# Mutations in a minibinder against EzrA

The target was the septation ring formation regulator EzrA from Mycoplasmatota.

Target sequence: MYDDEVRAREQLKEIQEFLKQCKNKMRTYKLPVITDNYFVQLSEANEAIEEVKKELDKKPIVINVLNTRVDTARDLVLKLYNTTNEMVRMAQCAEIAIVYGNRYRGYDEVDAGLDDARGKFFAGDYKKSLDLAIRTISLVDEDITKKLFNNEGY

Starting binder: SLNEAKADLGLLLLKIQRRGLILSDAFVVIRFILLGGGMSISEQAAKIIAGIDEIIEALANSPEADDPETQEILRELREIRRRFAELKAEEDAQ

All structures and changes in binding described here were predicted by computation, not measured.

## D8E + F32R

According to the prediction, D8E + F32R made the binder about equally good at holding the target. In the binder's first helix, the longer E8 lost the salt bridge that D8 had made with target R103. In the second helix, R32 still packed against target F122 and added a hydrogen bond to the K30 backbone, perhaps offsetting that loss. The starting design remained the reference.

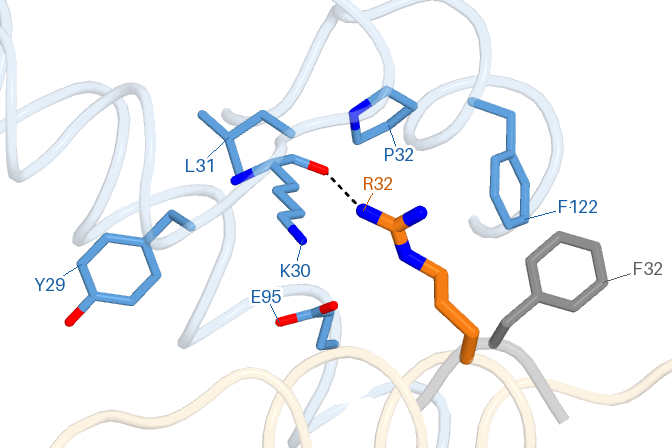
F32R near target K30 and F122, with the old side chain in gray, the new one in orange and target residues in blue. Here and below, any dashes link polar atoms that lie close in one sampled model; the text follows the consensus of the predictions, so the two can differ.

## K15R + L23S

Predicted affinity following K15R + L23S increased greatly. In the loop between the first two helices, L23 had rested against target T28, whereas the small, polar S23 lay against R27 and hydrogen-bonded to its backbone. Binder Q17 and R31 gained bonds to the backbone of target Y29 and K30, respectively. Position 15 made no lasting contact before or after, so L23S was the likelier cause, although it was not tested alone. This variant became the reference.

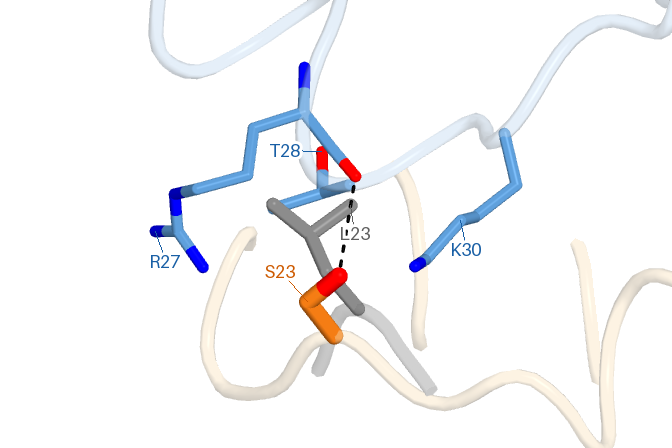
L23S near target R27, T28 and K30, with the old binder overlaid on the new pose.

## Q17E + L34V + G36L

The Q17E + L34V + G36L variant's predicted affinity fell sharply, and no reliable complex emerged. Q17 had hydrogen-bonded to the backbone of target T28 and Y29, and glutamate lacks its amide donor. Binder L34 and G36 had bonded through their own backbones to target N102 and R118. Valine suits a helix less well than leucine, and replacing glycine restricts a loop, so any of the three could have contributed. The reference was unchanged.

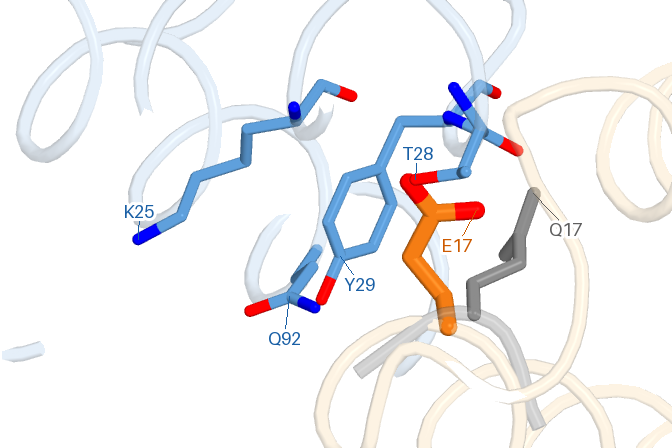
Q17E near target T28, Y29 and Q92, with the variant overlaid on the earlier pose.

## N3E + G36E

The N3E + G36E variant lost much of its predicted affinity and was not kept. N3, early in the first helix, had touched target N102 and R103, but E3 reached only N102. E36 lay against target F122, and the glycine's backbone bond to R118 was gone. The binder shifted, and its Q17 and S23 lost hydrogen bonds to the target backbone. Acids near target arginines thus produced no salt bridges.

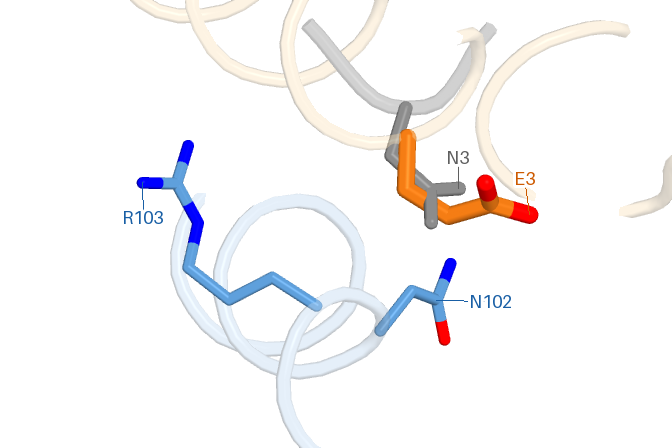
N3E beside target N102 and R103.

## R18H + L21E + F32E

R18H + L21E + F32E was expected to improve binding, and the variant became the reference. H18 only grazed target Y29, to which R18 had made a backbone hydrogen bond. Loop position 21 remained without a lasting contact, and E32 packed against target F122 as phenylalanine had. Binder G20 gained a backbone bond to target R27. The added negative charge may have suited this arginine- and lysine-rich surface, but no single mutation could be credited.

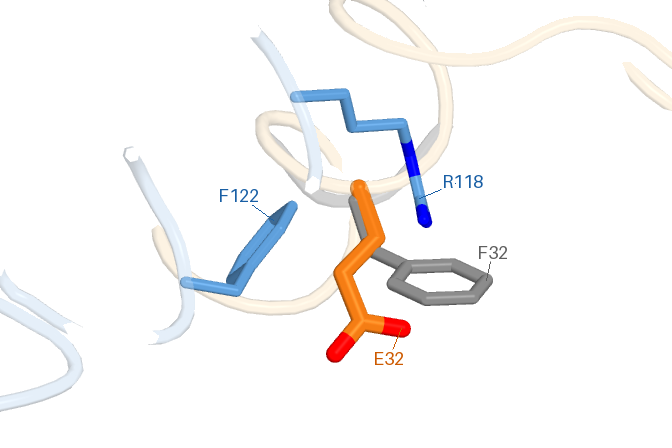
F32E near target R118 and F122.

## H18F + D25Q + L34K

According to the prediction, H18F + D25Q + L34K made the binder far worse at holding the target, leaving its placement uncertain. Neutral Q25 could not reproduce the salt bridge from D25, in the second helix, to target K30. K34 put a positive charge at the position that had bonded to target N102, and F18 enlarged a side chain with little contact. The reference stood.

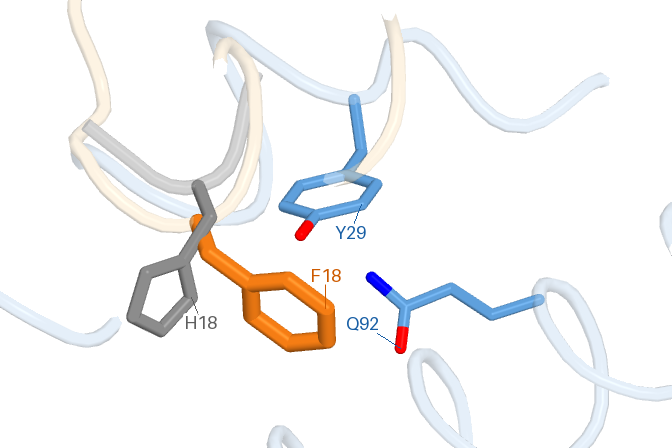
H18F near target Y29 and Q92, with the variant overlaid on the earlier pose.

## F27Y + I33T

Modelled affinity following F27Y + I33T decreased markedly, and both mutations were dropped. F27, in the second helix, had only brushed target T28. Y27 settled against Y29, while binder Q17 lost its hydrogen bonds to both residues, suggesting that the added hydroxyl disturbed this patch. Position 33 had no lasting target contact, although threonine might have loosened the binder's fold.

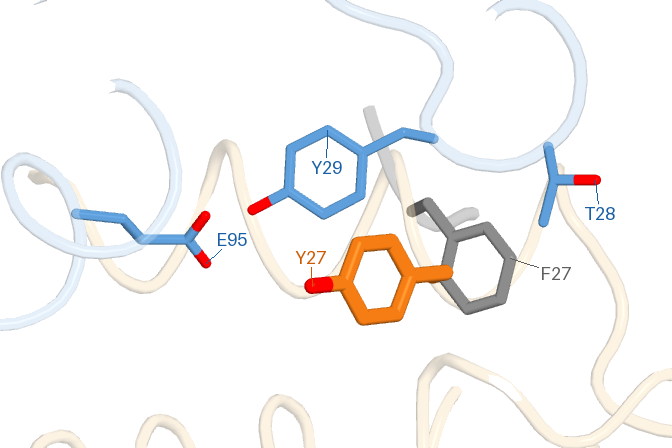
F27Y near target T28, Y29 and E95.

## H18F + R31K + L35I

The H18F + R31K + L35I variant's computed affinity decreased steeply, with no dependable pose, and it was set aside. Binder R31 had bonded to the backbone of target Y29 and K30, paired with E95 and touched F121. Lysine keeps the charge but cannot span as many partners. Binder L35 had nestled among target E95, I98, R118, F121 and F122, where isoleucine's different branching may fit poorly. The effect of F18, beside target Y29, could not be separated from these.

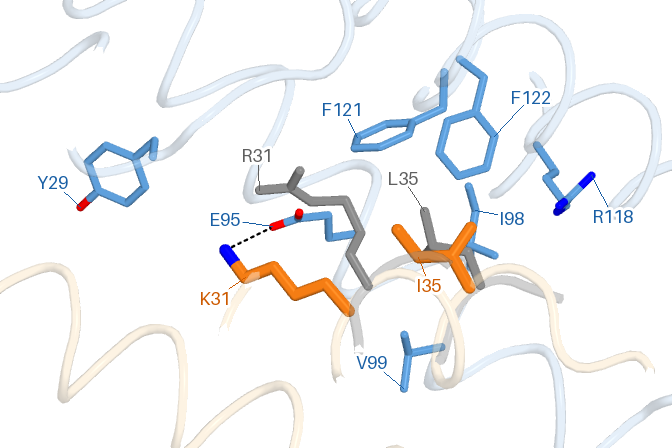
L35I and R31K among target Y29, E95, I98, R118, F121 and F122.

## L12V + A58S

The L12V + A58S variant roughly kept its predicted affinity and did not replace the reference. Neither position, in the first and third helices respectively, had a lasting target contact before or after. Binder N3 lost contact with target R103, and Q17 lost one bond to T28, at little apparent cost.

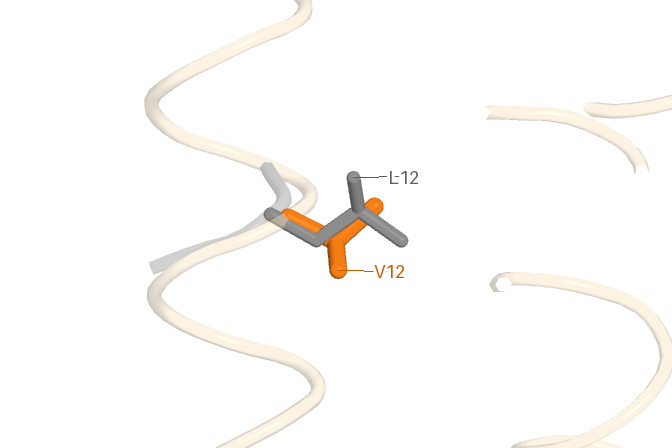
L12V, with no target residue close enough to be drawn.

## L11V + F27Y

L11V + F27Y was expected to weaken binding greatly and was not carried forward. The shorter V11 no longer reached target I96, and Y27 only skimmed E95. Binder Q17, G20 and S23 each lost a hydrogen bond to target T28 or R27. Both variants containing F27Y had therefore disturbed the same stretch of the target.

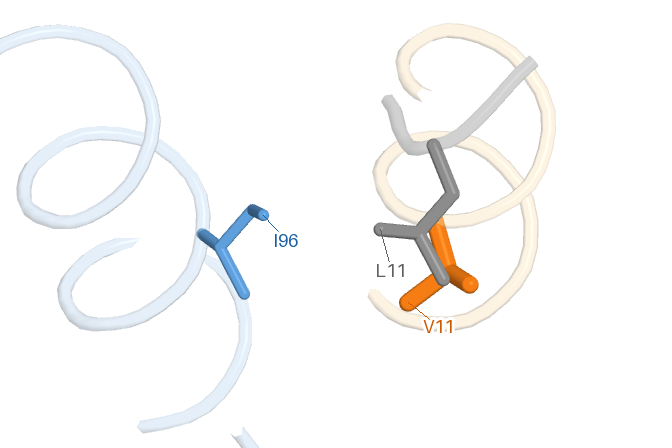
L11V beside target I96.

## K6E + D25M + E32I

According to the prediction, K6E + D25M + E32I left the binder much less able to hold the target, and no convincing complex formed. M25 could not form the salt bridge with target K30. I32 removed another negative charge, next to target F122, while E6 reversed a charge that had lain just within reach of V99. Loss of the salt bridge was a plausible but unisolated cause. The reference was retained.

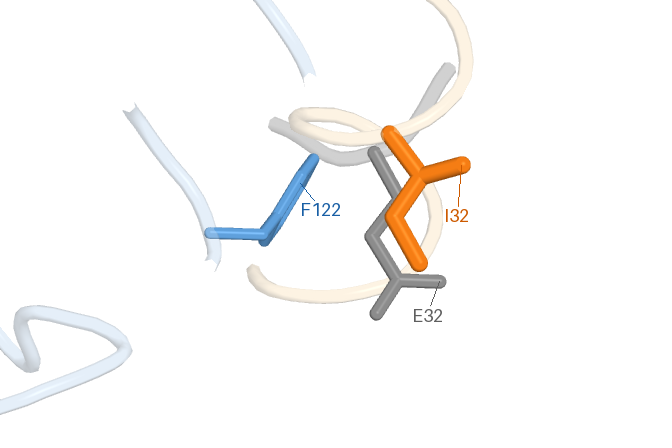
E32I beside target F122.

## L2A + L11V + Q17M

Predicted affinity following L2A + L11V + Q17M was approximately maintained, and the reference stayed. Position 2 had no lasting target contact. M17 gave up glutamine's side-chain hydrogen bonds but kept its backbone bond to target T28 and its packing on Y29. V11 again lost target I96, so that contact appeared dispensable here, pointing to F27Y as the main liability in L11V + F27Y.

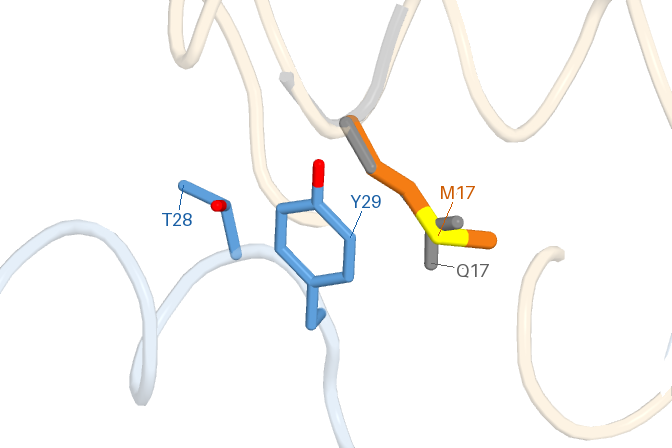
Q17M beside target T28 and Y29.

## S24D + L34V

The S24D + L34V variant's predicted affinity decreased substantially, and it was discarded. At the end of the binder's loop, D24 turned a marginal contact with target K30 into a salt bridge, and V34 preserved the backbone bond to N102. However, binder Q17 lost both hydrogen bonds to target T28. The mutated residues' own contacts did not explain the decline.

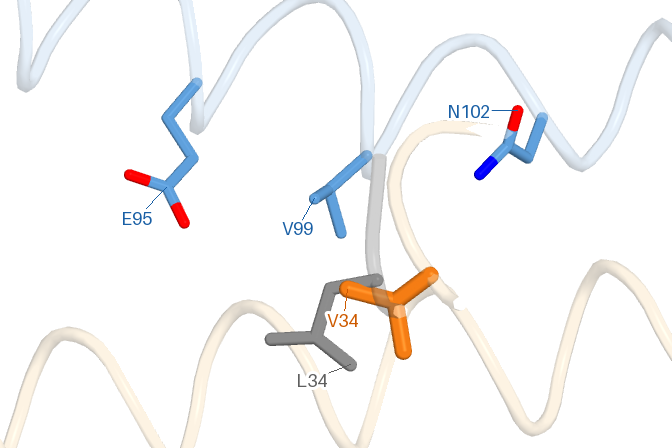
L34V near target E95, V99 and N102.

## A7K + D25E + R31P

The A7K + D25E + R31P variant suffered a large predicted loss of affinity and could not be placed reliably. Proline removed the side chain linking binder position 31 to target Y29, K30, E95 and F121, and probably distorted the second helix. E25 lengthened the partner of target K30, while K7 put a long, positive side chain near target R103. None was kept.

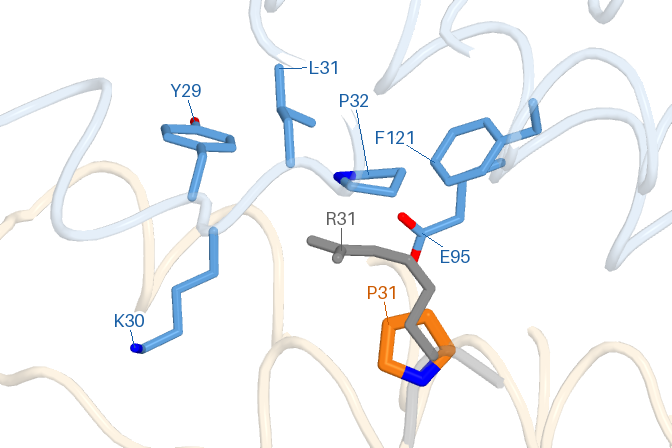
R31P near target Y29, K30, E95 and F121, with the variant overlaid on the earlier pose.

## L11W + Q17L + S24Q

L11W + Q17L + S24Q was expected to weaken binding severely and was not adopted. W11 still packed against target I96, L17 against Y29 and K30, and Q24 against K30. Unlike methionine, L17 kept no backbone bond to target T28. Binder G20 and S23 lost their bonds to target R27, and D25 lost its salt bridge. The added packing around K30 may have displaced these polar contacts.

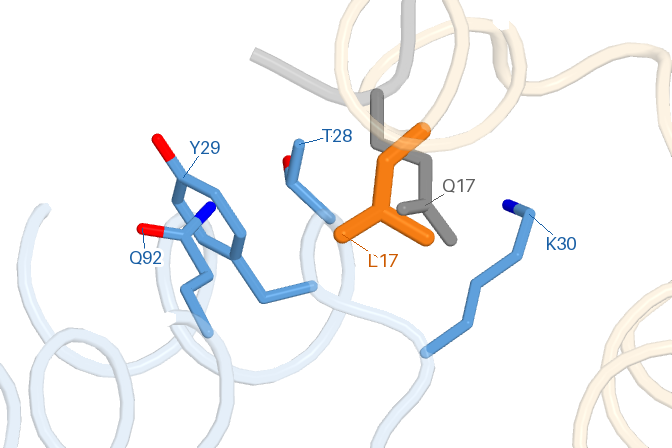
Q17L near target T28, Y29, K30 and Q92.

## The final design and the target's preferences

The best design carried K15R + L23S + R18H + L21E + F32E. It was predicted to bind far better than the starting binder, with a confidently modelled interface.

Final binder: SLNEAKADLGLLLLRIQHRGEISSDAFVVIREILLGGGMSISEQAAKIIAGIDEIIEALANSPEADDPETQEILRELREIRRRFAELKAEEDAQ

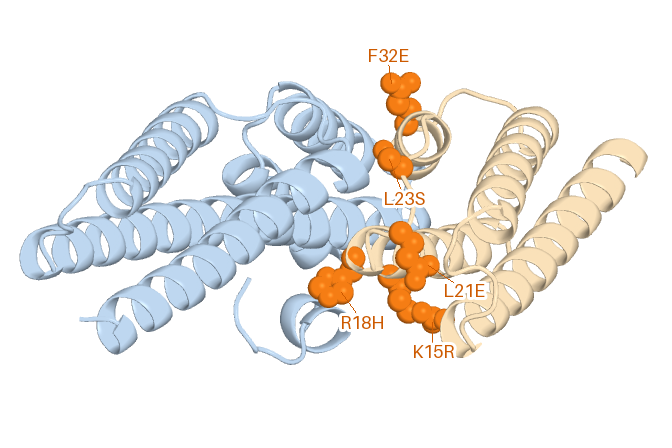
The final complex, with the target in pale blue, the binder in pale orange and side chains that differ from the start as orange spheres.

The predictions favored hydrogen bonding along target R27 to K30, supplied by binder Q17, the G20 backbone, a small polar S23 and R31. Methionine was tolerated at position 17, where it preserved the backbone bond to target T28. They also favored aspartate at 25 for target K30, arginine at 31 for E95, and leucine at 35 against I98, F121 and F122, although these positions were only changed alongside others. Binder L14 and V28 provided nonpolar packing throughout the retained designs. Position 11 tolerated valine, and position 32 did not need an aromatic ring.

The predictions argued against F27Y, H18F, larger residues at 24, and replacing D25, R31, L34 or G36, each seen only in combinations. New packing or an extra salt bridge did not compensate when hydrogen bonds to target R27 and T28 were lost.